Nanobody substitutions against a bacterial DUF5615 domain

A phenylalanine on one of the target's helices sat at the center of this site, with a second phenylalanine and a glutamate about a turn away. The target was a bacterial DUF5615 domain-containing protein, and the binder was a nanobody, numbered here sequentially along its chain. Every structure and effect on binding came from a prediction model, and nothing was measured.

Target sequence: MSAARLYVDEDVHSAVAAQLRRRGYDVTSAGESGNLGASDGAQLEFAAFQGRAILTFNVGDFCRLHTEYIRTGREHCGVIVSDQVPIGEVVKRCVRLLSTLTADELRGDTQFLGSWR

Starting nanobody: QVQLQESGGGLVQAGGSLRLSCAAAGRTSGINAMGWFRQAPGKEREFVGTMDWGGGSTYYADSVKGRFIISRDNAKNTVYLQMNSLKPEDTAVYYCAALMRLGGGSLFRSYWGQGTQVTVSS

A model of the two together, with the target as the first chain:
């Protein structure tokens, strides 16, 4: 029943967060959190602490971070990776994902946004 | 390095209230946020709410929004969770957590308390 809450990484356009909030989703961004310039690991740790899945275009780094979290017994609230596509497509796919998966289903998991066309 | 001690858990009837406390000791410089998580029997640990340490902004899970209030006492490095209108589904071990800014701000690390049991009877 609970939709996942989202943290938008600094490499994703700020308009994505704004448009998802217009649709009623709980979304914050790296810029709004004062985290511009923080490492990818710091971004993930921050998002997890706020109970938020992270949305990022940095597929390689976050897949490595996910693997490291599993290996070290740490948990995140979801990693959503995407290729760079237009803002409207990112928003559309996020709405499909967030309306389909609960926060519990996303916790500890990695999702490729391209699967949510 | 930071040590967190929760207190205030216990048994309470549905509709009742309870206040949890979490005191931070040891290395407390660099606290970025403090907050609360919970784990019910047979379930994964879930986010309850957090407070940013600088500006005091609070964030809550939907399941507790409007019923739970996070506050703090900066002089004591203590965060509180006021739980009102308690329901049996709020029964869980409640963990205090601190997000520590490390490495000159380029790194974050979460630290956890031992947990305190909250039981809400019907």
């Amino acid at each position: 029943m609970s939709a996942a809450r989202l943290y938008v990484d600094e490499d994703v356009h700020s308009a994505v967060a704004a448009q998802l909030r217009r649709r009623g989703y709980d979304v914050t961004s790296a810029g709004e959190s004062g985290n511009l310039g923080a490492s990818d690991g710091a971004q993930l740790e921050f998002a997890a602490f706020q109970g938020r899945a992270i949305l990022t275009f940095n597929v390689g780094d976050f897949c490595r971070l996910h693997t490291e979290y599993i290996r070290t017994g740490r948990e995140h609230c979801g990693v959503i990776v995407s290729d760079q596509v237009p803002i409207g497509e990112v928003v559309k796919r996020c709405v499909r994902l967030l309306s389909t998966l609960t926060a519990d289903e996303l916790r500890g998991d990695t999702q490729f946004l391209g699967s949510w066309r | 390095q930071v040590q967190l001690q929760e207190s205030g858990g216990g048994l309470v009837q549905a509709g009742g209230s309870l206040r949890l406390s979490c005191a931070a000791a040891g290395r407390t410089s660099g606290i970025n946020a403090m907050g609360w998580f919970r784990q019910a029997p047979g379930k994964e640990r879930e986010f309850v709410g957090t407070m940013d340490w600088g500006g005091g902004s609070t964030y809550y899970a939907d399941s507790v929004k409007g019923r739970f209030i996070i506050s703090r006492d900066n002089a004591k490095n203590t965060v509180y969770l006021q739980m009102n209108s308690l329901k049996p589904e709020d029964t869980a071990v409640y963990y205090c957590a601190a997000l520590m800014r490390l490495g000159g701000g380029s790194l974050f690390r979460s630290y956890w308390g031992q947990g305190t049991q909250v039981t809400v009877s019907s």

The central phenylalanine was target F49. In the starting design, binder A33, F37, T50, A97 and L99 surrounded it, and framework F47 rested against target R5, Q50 and G51. From CDR3, F108 lay on target A42, E45 and F46, while S106 and S110 hydrogen-bonded to target S39 and E45, respectively. Each candidate was built from the running best and compared with it.

Once L99P and R109E were made in CDR3, the predicted interaction with the target was undermined. Binder L99 had touched target F46 and F49, and binder R109 had sat near the like-charged target R74. The candidate had no reliable pose. Any relief from reversing the charge may have been outweighed by proline constraining the loop, but the two effects were not separated.

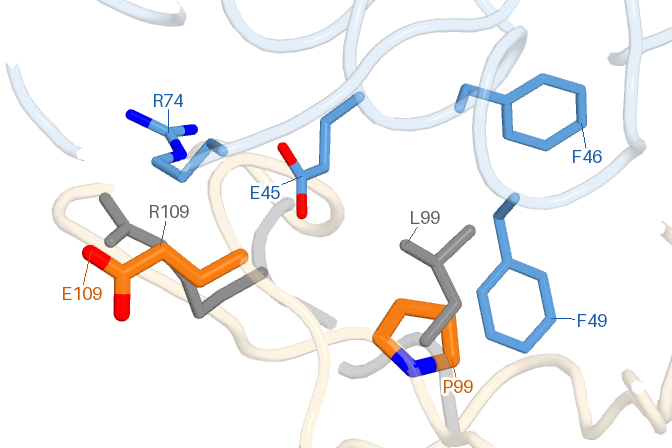
L99P and R109E overlaid on the earlier pose beside target E45, F46, F49 and R74, with old side chains gray, new ones orange and target residues blue. Dashes in these pictures mark polar contacts in a single prediction; the text follows the consensus of the predictions, so the two can differ.

The predicted outcome of L99N for engagement of the target was a large improvement. Asparagine kept leucine's contact with target F49 but gave up F46. Elsewhere, binder N32 in CDR1 gained contact with F46 and a hydrogen bond to target N35, and binder Y59 reached target T28. The less bulky, polar side chain may have let CDR1 settle against the target. This candidate became the running best.

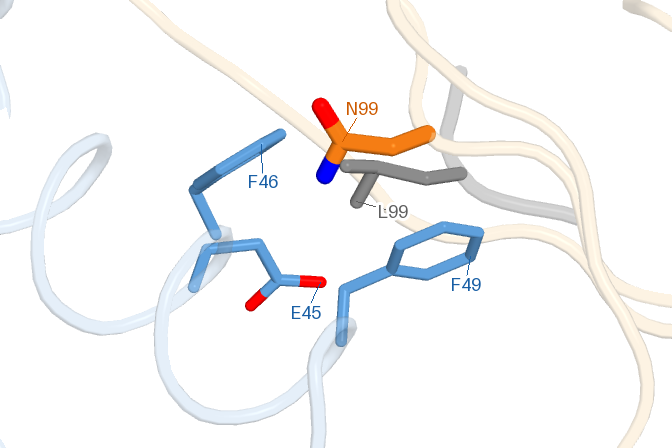
L99N beside target E45, F46 and F49.

If N32I in CDR1 and T50D in CDR2 were made, binding would probably be severely compromised. No dependable pose emerged. Isoleucine could not supply the side-chain hydrogen bond from binder N32 to target N35, and aspartate put a charge where binder T50 had met the ring of target F49. Either could have been costly.

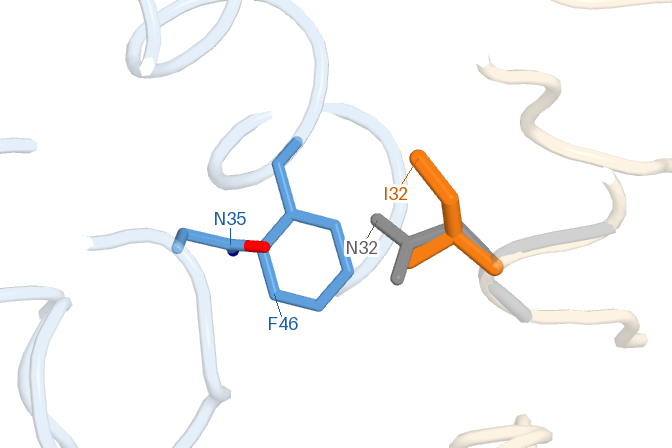
N32I overlaid on the earlier pose, with target N35 and F46.

The mutant carrying D52M in CDR2 and N99W showed sharply diminished binding in the prediction. Binder D52 had hydrogen-bonded to target Q50, a role methionine suits poorly, and tryptophan demanded far more room than asparagine beside target F49. With the candidate's placement uncertain, both explanations remained inferences.

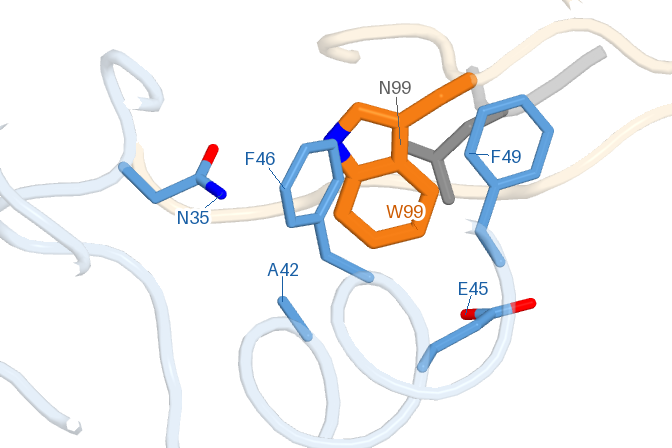
N99W among target N35, A42, E45, F46 and F49.

When introduced into CDR3, A98L and N99S greatly impaired predicted binding. Binder A98 had only grazed target F49, while N99 had rested against it. The model could not place this candidate with confidence. Leucine may have crowded the base of the loop, or serine may have been too short to stand in for asparagine.

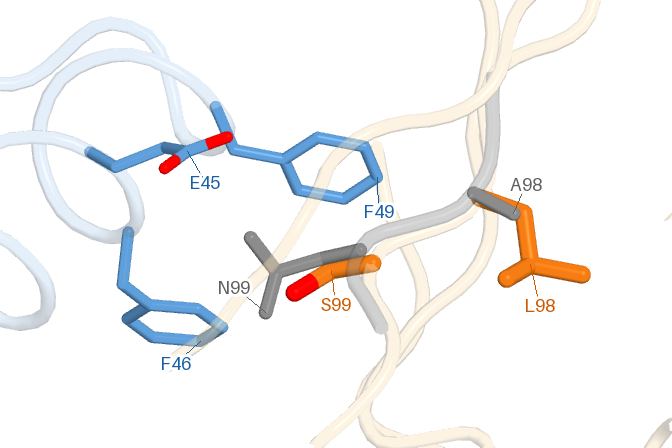
N99S and A98L near target E45, F46 and F49.

Frankly, the S110F mutant looked like a big step backward in the model. Binder S110, in CDR3, had hydrogen-bonded to target E45 through both its backbone and its side chain. Phenylalanine removed the hydroxyl and added a large ring next to that carboxylate, which plausibly explained why no convincing pose remained.

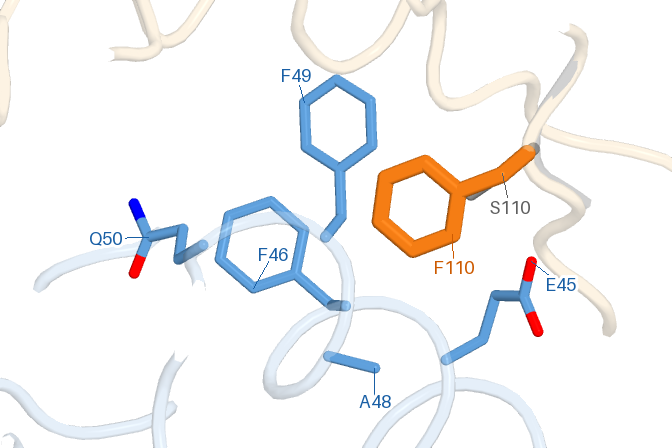
S110F overlaid on the earlier pose, with target E45, F46, A48, F49 and Q50.

Once S110D was made, the modelled interaction was badly undermined, and the pose was again uncertain. Aspartate was much nearer serine in size, but it replaced a hydrogen-bond donor with a negative charge facing target E45. Together, the two substitutions suggested that this glutamate needed a compact donor opposite it.

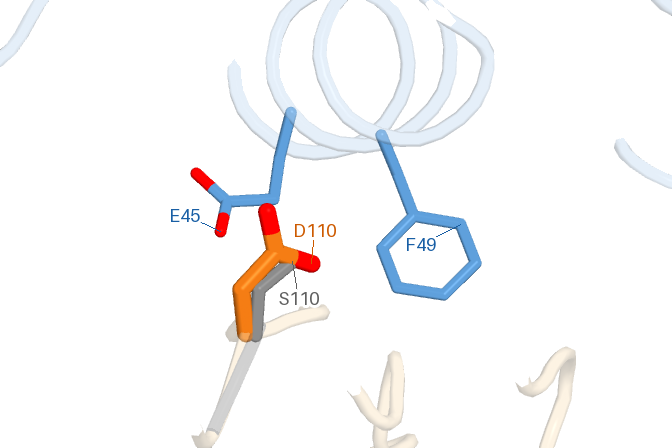
S110D overlaid on the earlier pose, with target E45 and F49.

The computed outcome of G35S in CDR1 with S110T was a heavy loss, with no trustworthy pose. Threonine retained a hydroxyl that might have served target E45, but added a branching methyl group. Serine introduced a side chain where binder G35 had just brushed target F49. Either position may have lacked room, so threonine alone was not ruled out.

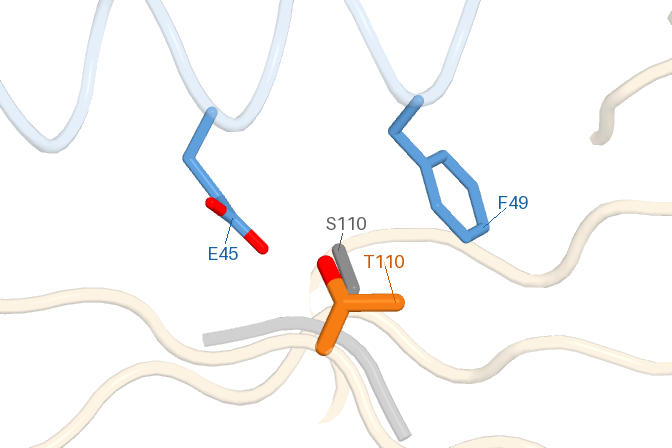
S110T overlaid on the earlier pose, with target E45 and F49.

With D52E and L107S made, binding would probably be much improved. Binder E52 kept aspartate's hydrogen bond to target Q50 and added both packing and a hydrogen bond with target S33, presumably through its extra methylene of reach. Position 107 in CDR3 only skimmed target S39 and A42, before and after. The contacts pointed toward E52, although neither substitution was tested alone. Both were carried into the new running best.

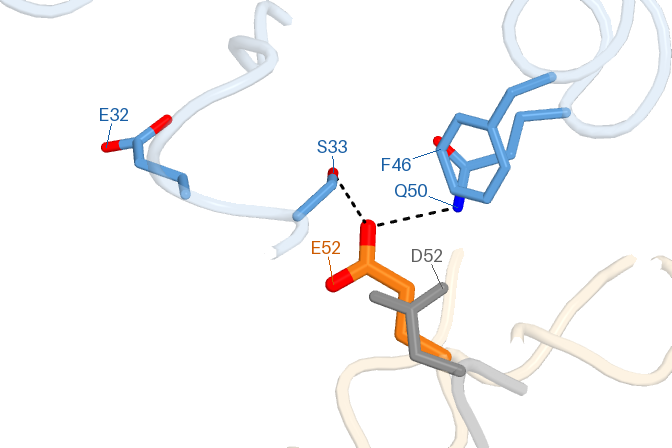
D52E beside target E32, S33, F46 and Q50.

For the mutant combining N32R and N99Y, predicted binding was greatly diminished. Binder N32 had engaged target N35 and F46, and binder N99 had met target F49. Both replacements were much larger and may have overfilled the space around the two target rings, but there was no credible pose in which to check this.

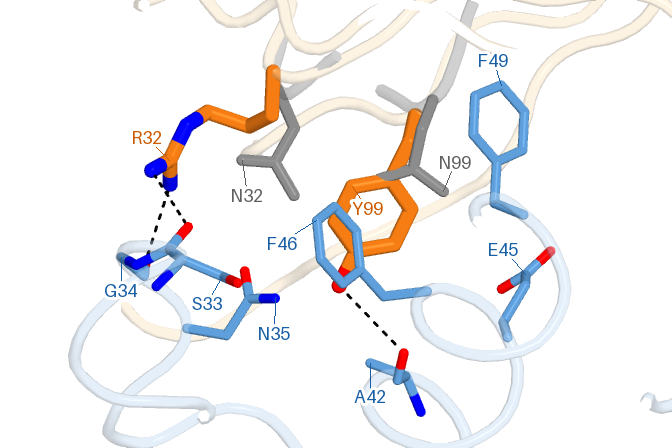
N99Y and N32R among target S33, G34, N35, A42, E45, F46 and F49.

When introduced at the base of CDR3, A97G improved predicted binding. Losing the methyl group left this position only faintly in touch with target F49. However, framework W112 now lay against that ring and binder E52 gained contact with target F46, while binder Y59 let go of target T28 and Q50. The freed space may have allowed the binder to reseat around the helix. This became the running best.

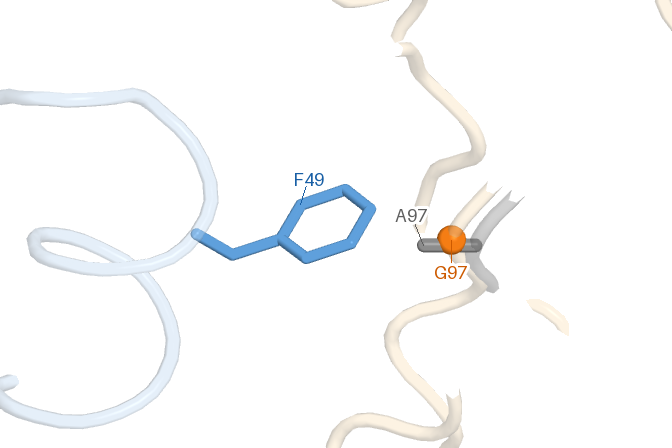
A97G beside target F49.

In the model, the T50V and F108Y mutant looked like a major step backward. Valine kept threonine's packing against target F49 and Q50 but lost its hydrogen bond to Q50. Binder F108 had spanned target N35, A38, A42, E45 and F46, whereas tyrosine retained only A42. The bond from binder N32 to target N35 also disappeared. Removing one hydroxyl and adding another in a snug spot could each have contributed.

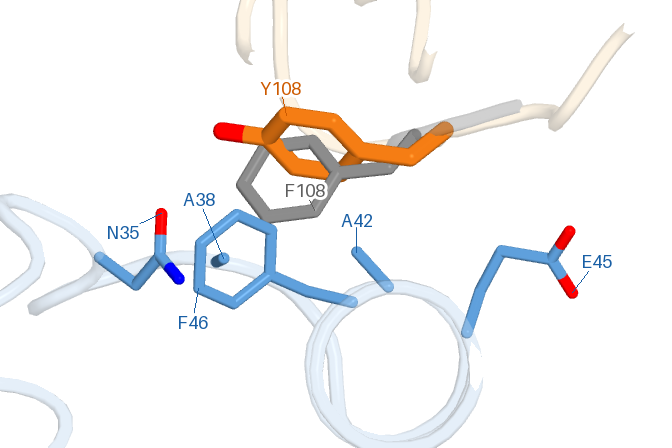
F108Y with target N35, A38, A42, E45 and F46.

Once N99K and S106E were made, the predicted interaction was severely weakened and no pose could be trusted. Lysine placed a long, charged side chain where asparagine had met target F49. Binder S106 had held target S39 through backbone hydrogen bonds, which glutamate could in principle keep, provided the loop held its shape. Blame could not be assigned.

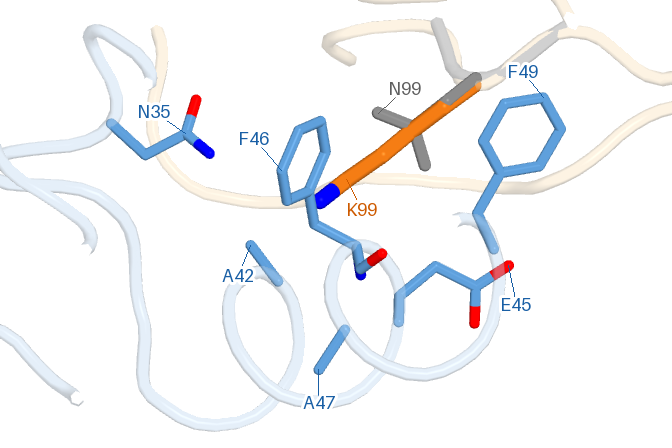
N99K overlaid on the earlier pose, with target N35, A42, E45, F46, A47 and F49.

The expected outcome of N32S with R101G was a large loss, leaving the binder's placement unresolved. Serine may have been too short to reproduce the contacts of binder N32 with target N35 and F46. Binder R101 had scarcely reached target G34, but glycine there could have loosened CDR3.

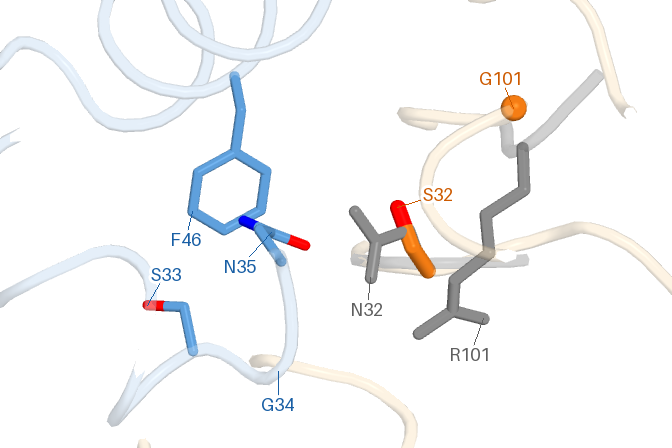
N32S and R101G overlaid on the earlier pose, with target S33, G34, N35 and F46.

If E52Y were made, binding would probably be strongly compromised. Tyrosine still lay against target S33 and F46, but made neither of glutamate's hydrogen bonds to target S33 and Q50. Binder N32 also lost its bond to target N35, and binder F108 lost target A38. Packing alone appeared insufficient at position 52, and the ring may have displaced neighboring loops.

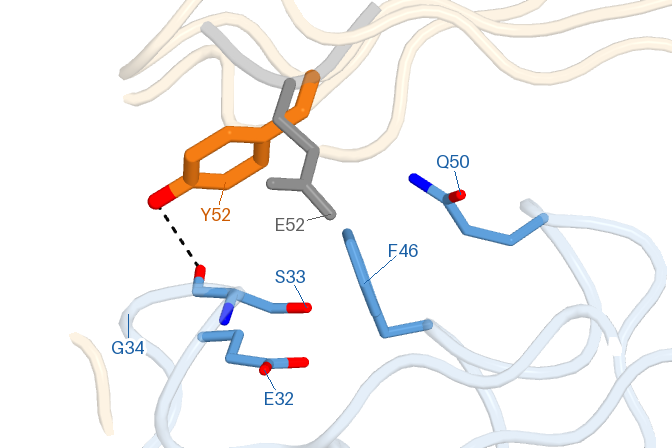
E52Y beside target E32, S33, G34, F46 and Q50.

The mutant with E52Q and A98K had diminished predicted binding. Glutamine kept the hydrogen bond to target Q50 and the contact with F46, and bonded to the backbone of target S33, though it no longer packed against that residue. Binder K98, like alanine, hardly met target F49, and binder Y59 regained target T28. These small shifts did not clearly explain the loss.

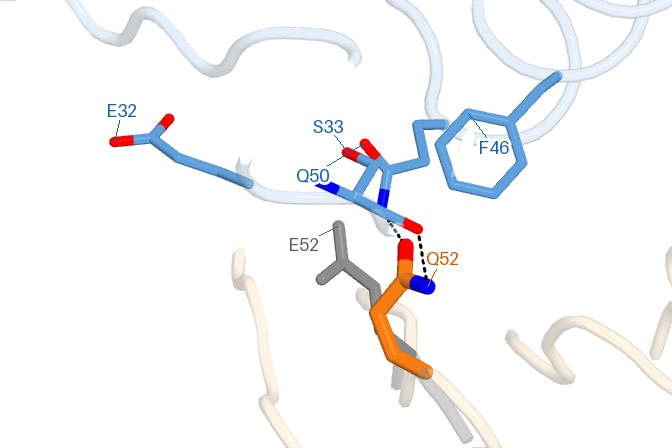
E52Q beside target E32, S33, F46 and Q50.

When introduced together, G35V and N99D drastically impaired modelled binding, and no reliable pose was found. Valine added bulk where binder G35 had been at the edge of target F49. Aspartate matched asparagine's shape but brought a negative charge to that ring, near target E45. Crowding and charge were both plausible causes.

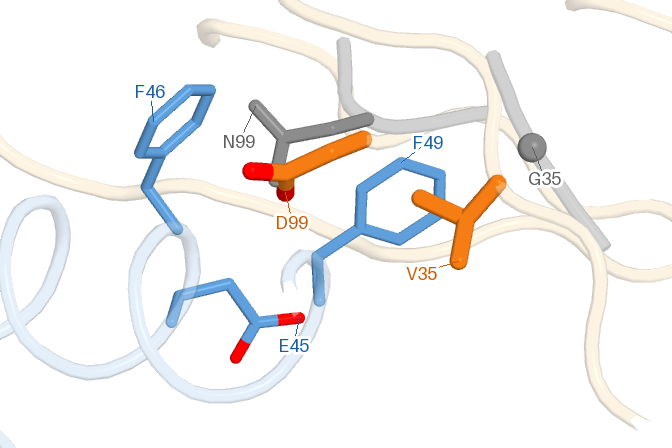
N99D and G35V overlaid on the earlier pose, with target E45, F46 and F49.

Honestly, the S107I mutant looked like a wash in the prediction. Serine had made glancing contact with target S39 and A42, and isoleucine only grazed A42. Position 107 seemed peripheral enough to accept a polar or a hydrophobic side chain. The running best kept its serine.

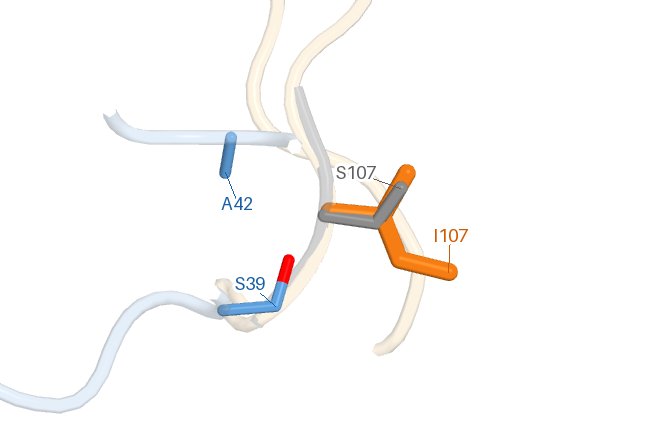
S107I near target S39 and A42.

The best design overall carried D52E, A97G, L99N and L107S. Its predicted binding was far better than that of the start, and its interface was modelled with confidence.

Final nanobody: QVQLQESGGGLVQAGGSLRLSCAAAGRTSGINAMGWFRQAPGKEREFVGTMEWGGGSTYYADSVKGRFIISRDNAKNTVYLQMNSLKPEDTAVYYCGANMRLGGGSSFRSYWGQGTQVTVSS

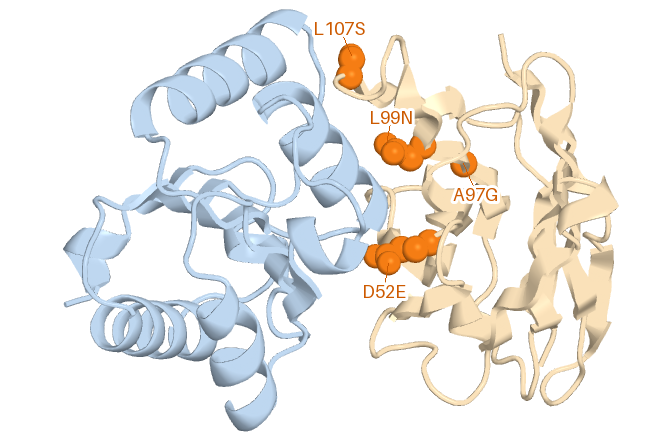
The whole final complex, with the target pale blue, the binder pale orange and side chains that differ from the start as orange spheres.

The predictions favored enclosing target F49 with binder A33, F37, T50, N99 and W112, with glycine leaving room at 97. Asparagine at 99 clearly beat leucine. Every other replacement there, and every change at binder N32, G35 or A98, lost as part of a pair, so those individual preferences remained tentative. Binder F108 covered the helix around target A42 and F46, and framework F47 covered target R5, Q50 and G51.

Around that core, the predictions favored well-matched polar partners: serine at 110 for target E45, glutamate at 52 for target S33 and Q50, asparagine at 32 for target N35, a hydroxyl at 50 for target Q50, and the backbone of 106 for target S39. Position 107 appeared tolerant. The clearest things to avoid were an aromatic or acidic side chain at 110 and tyrosine at 52, with weaker evidence against adding bulk or charge around target F49.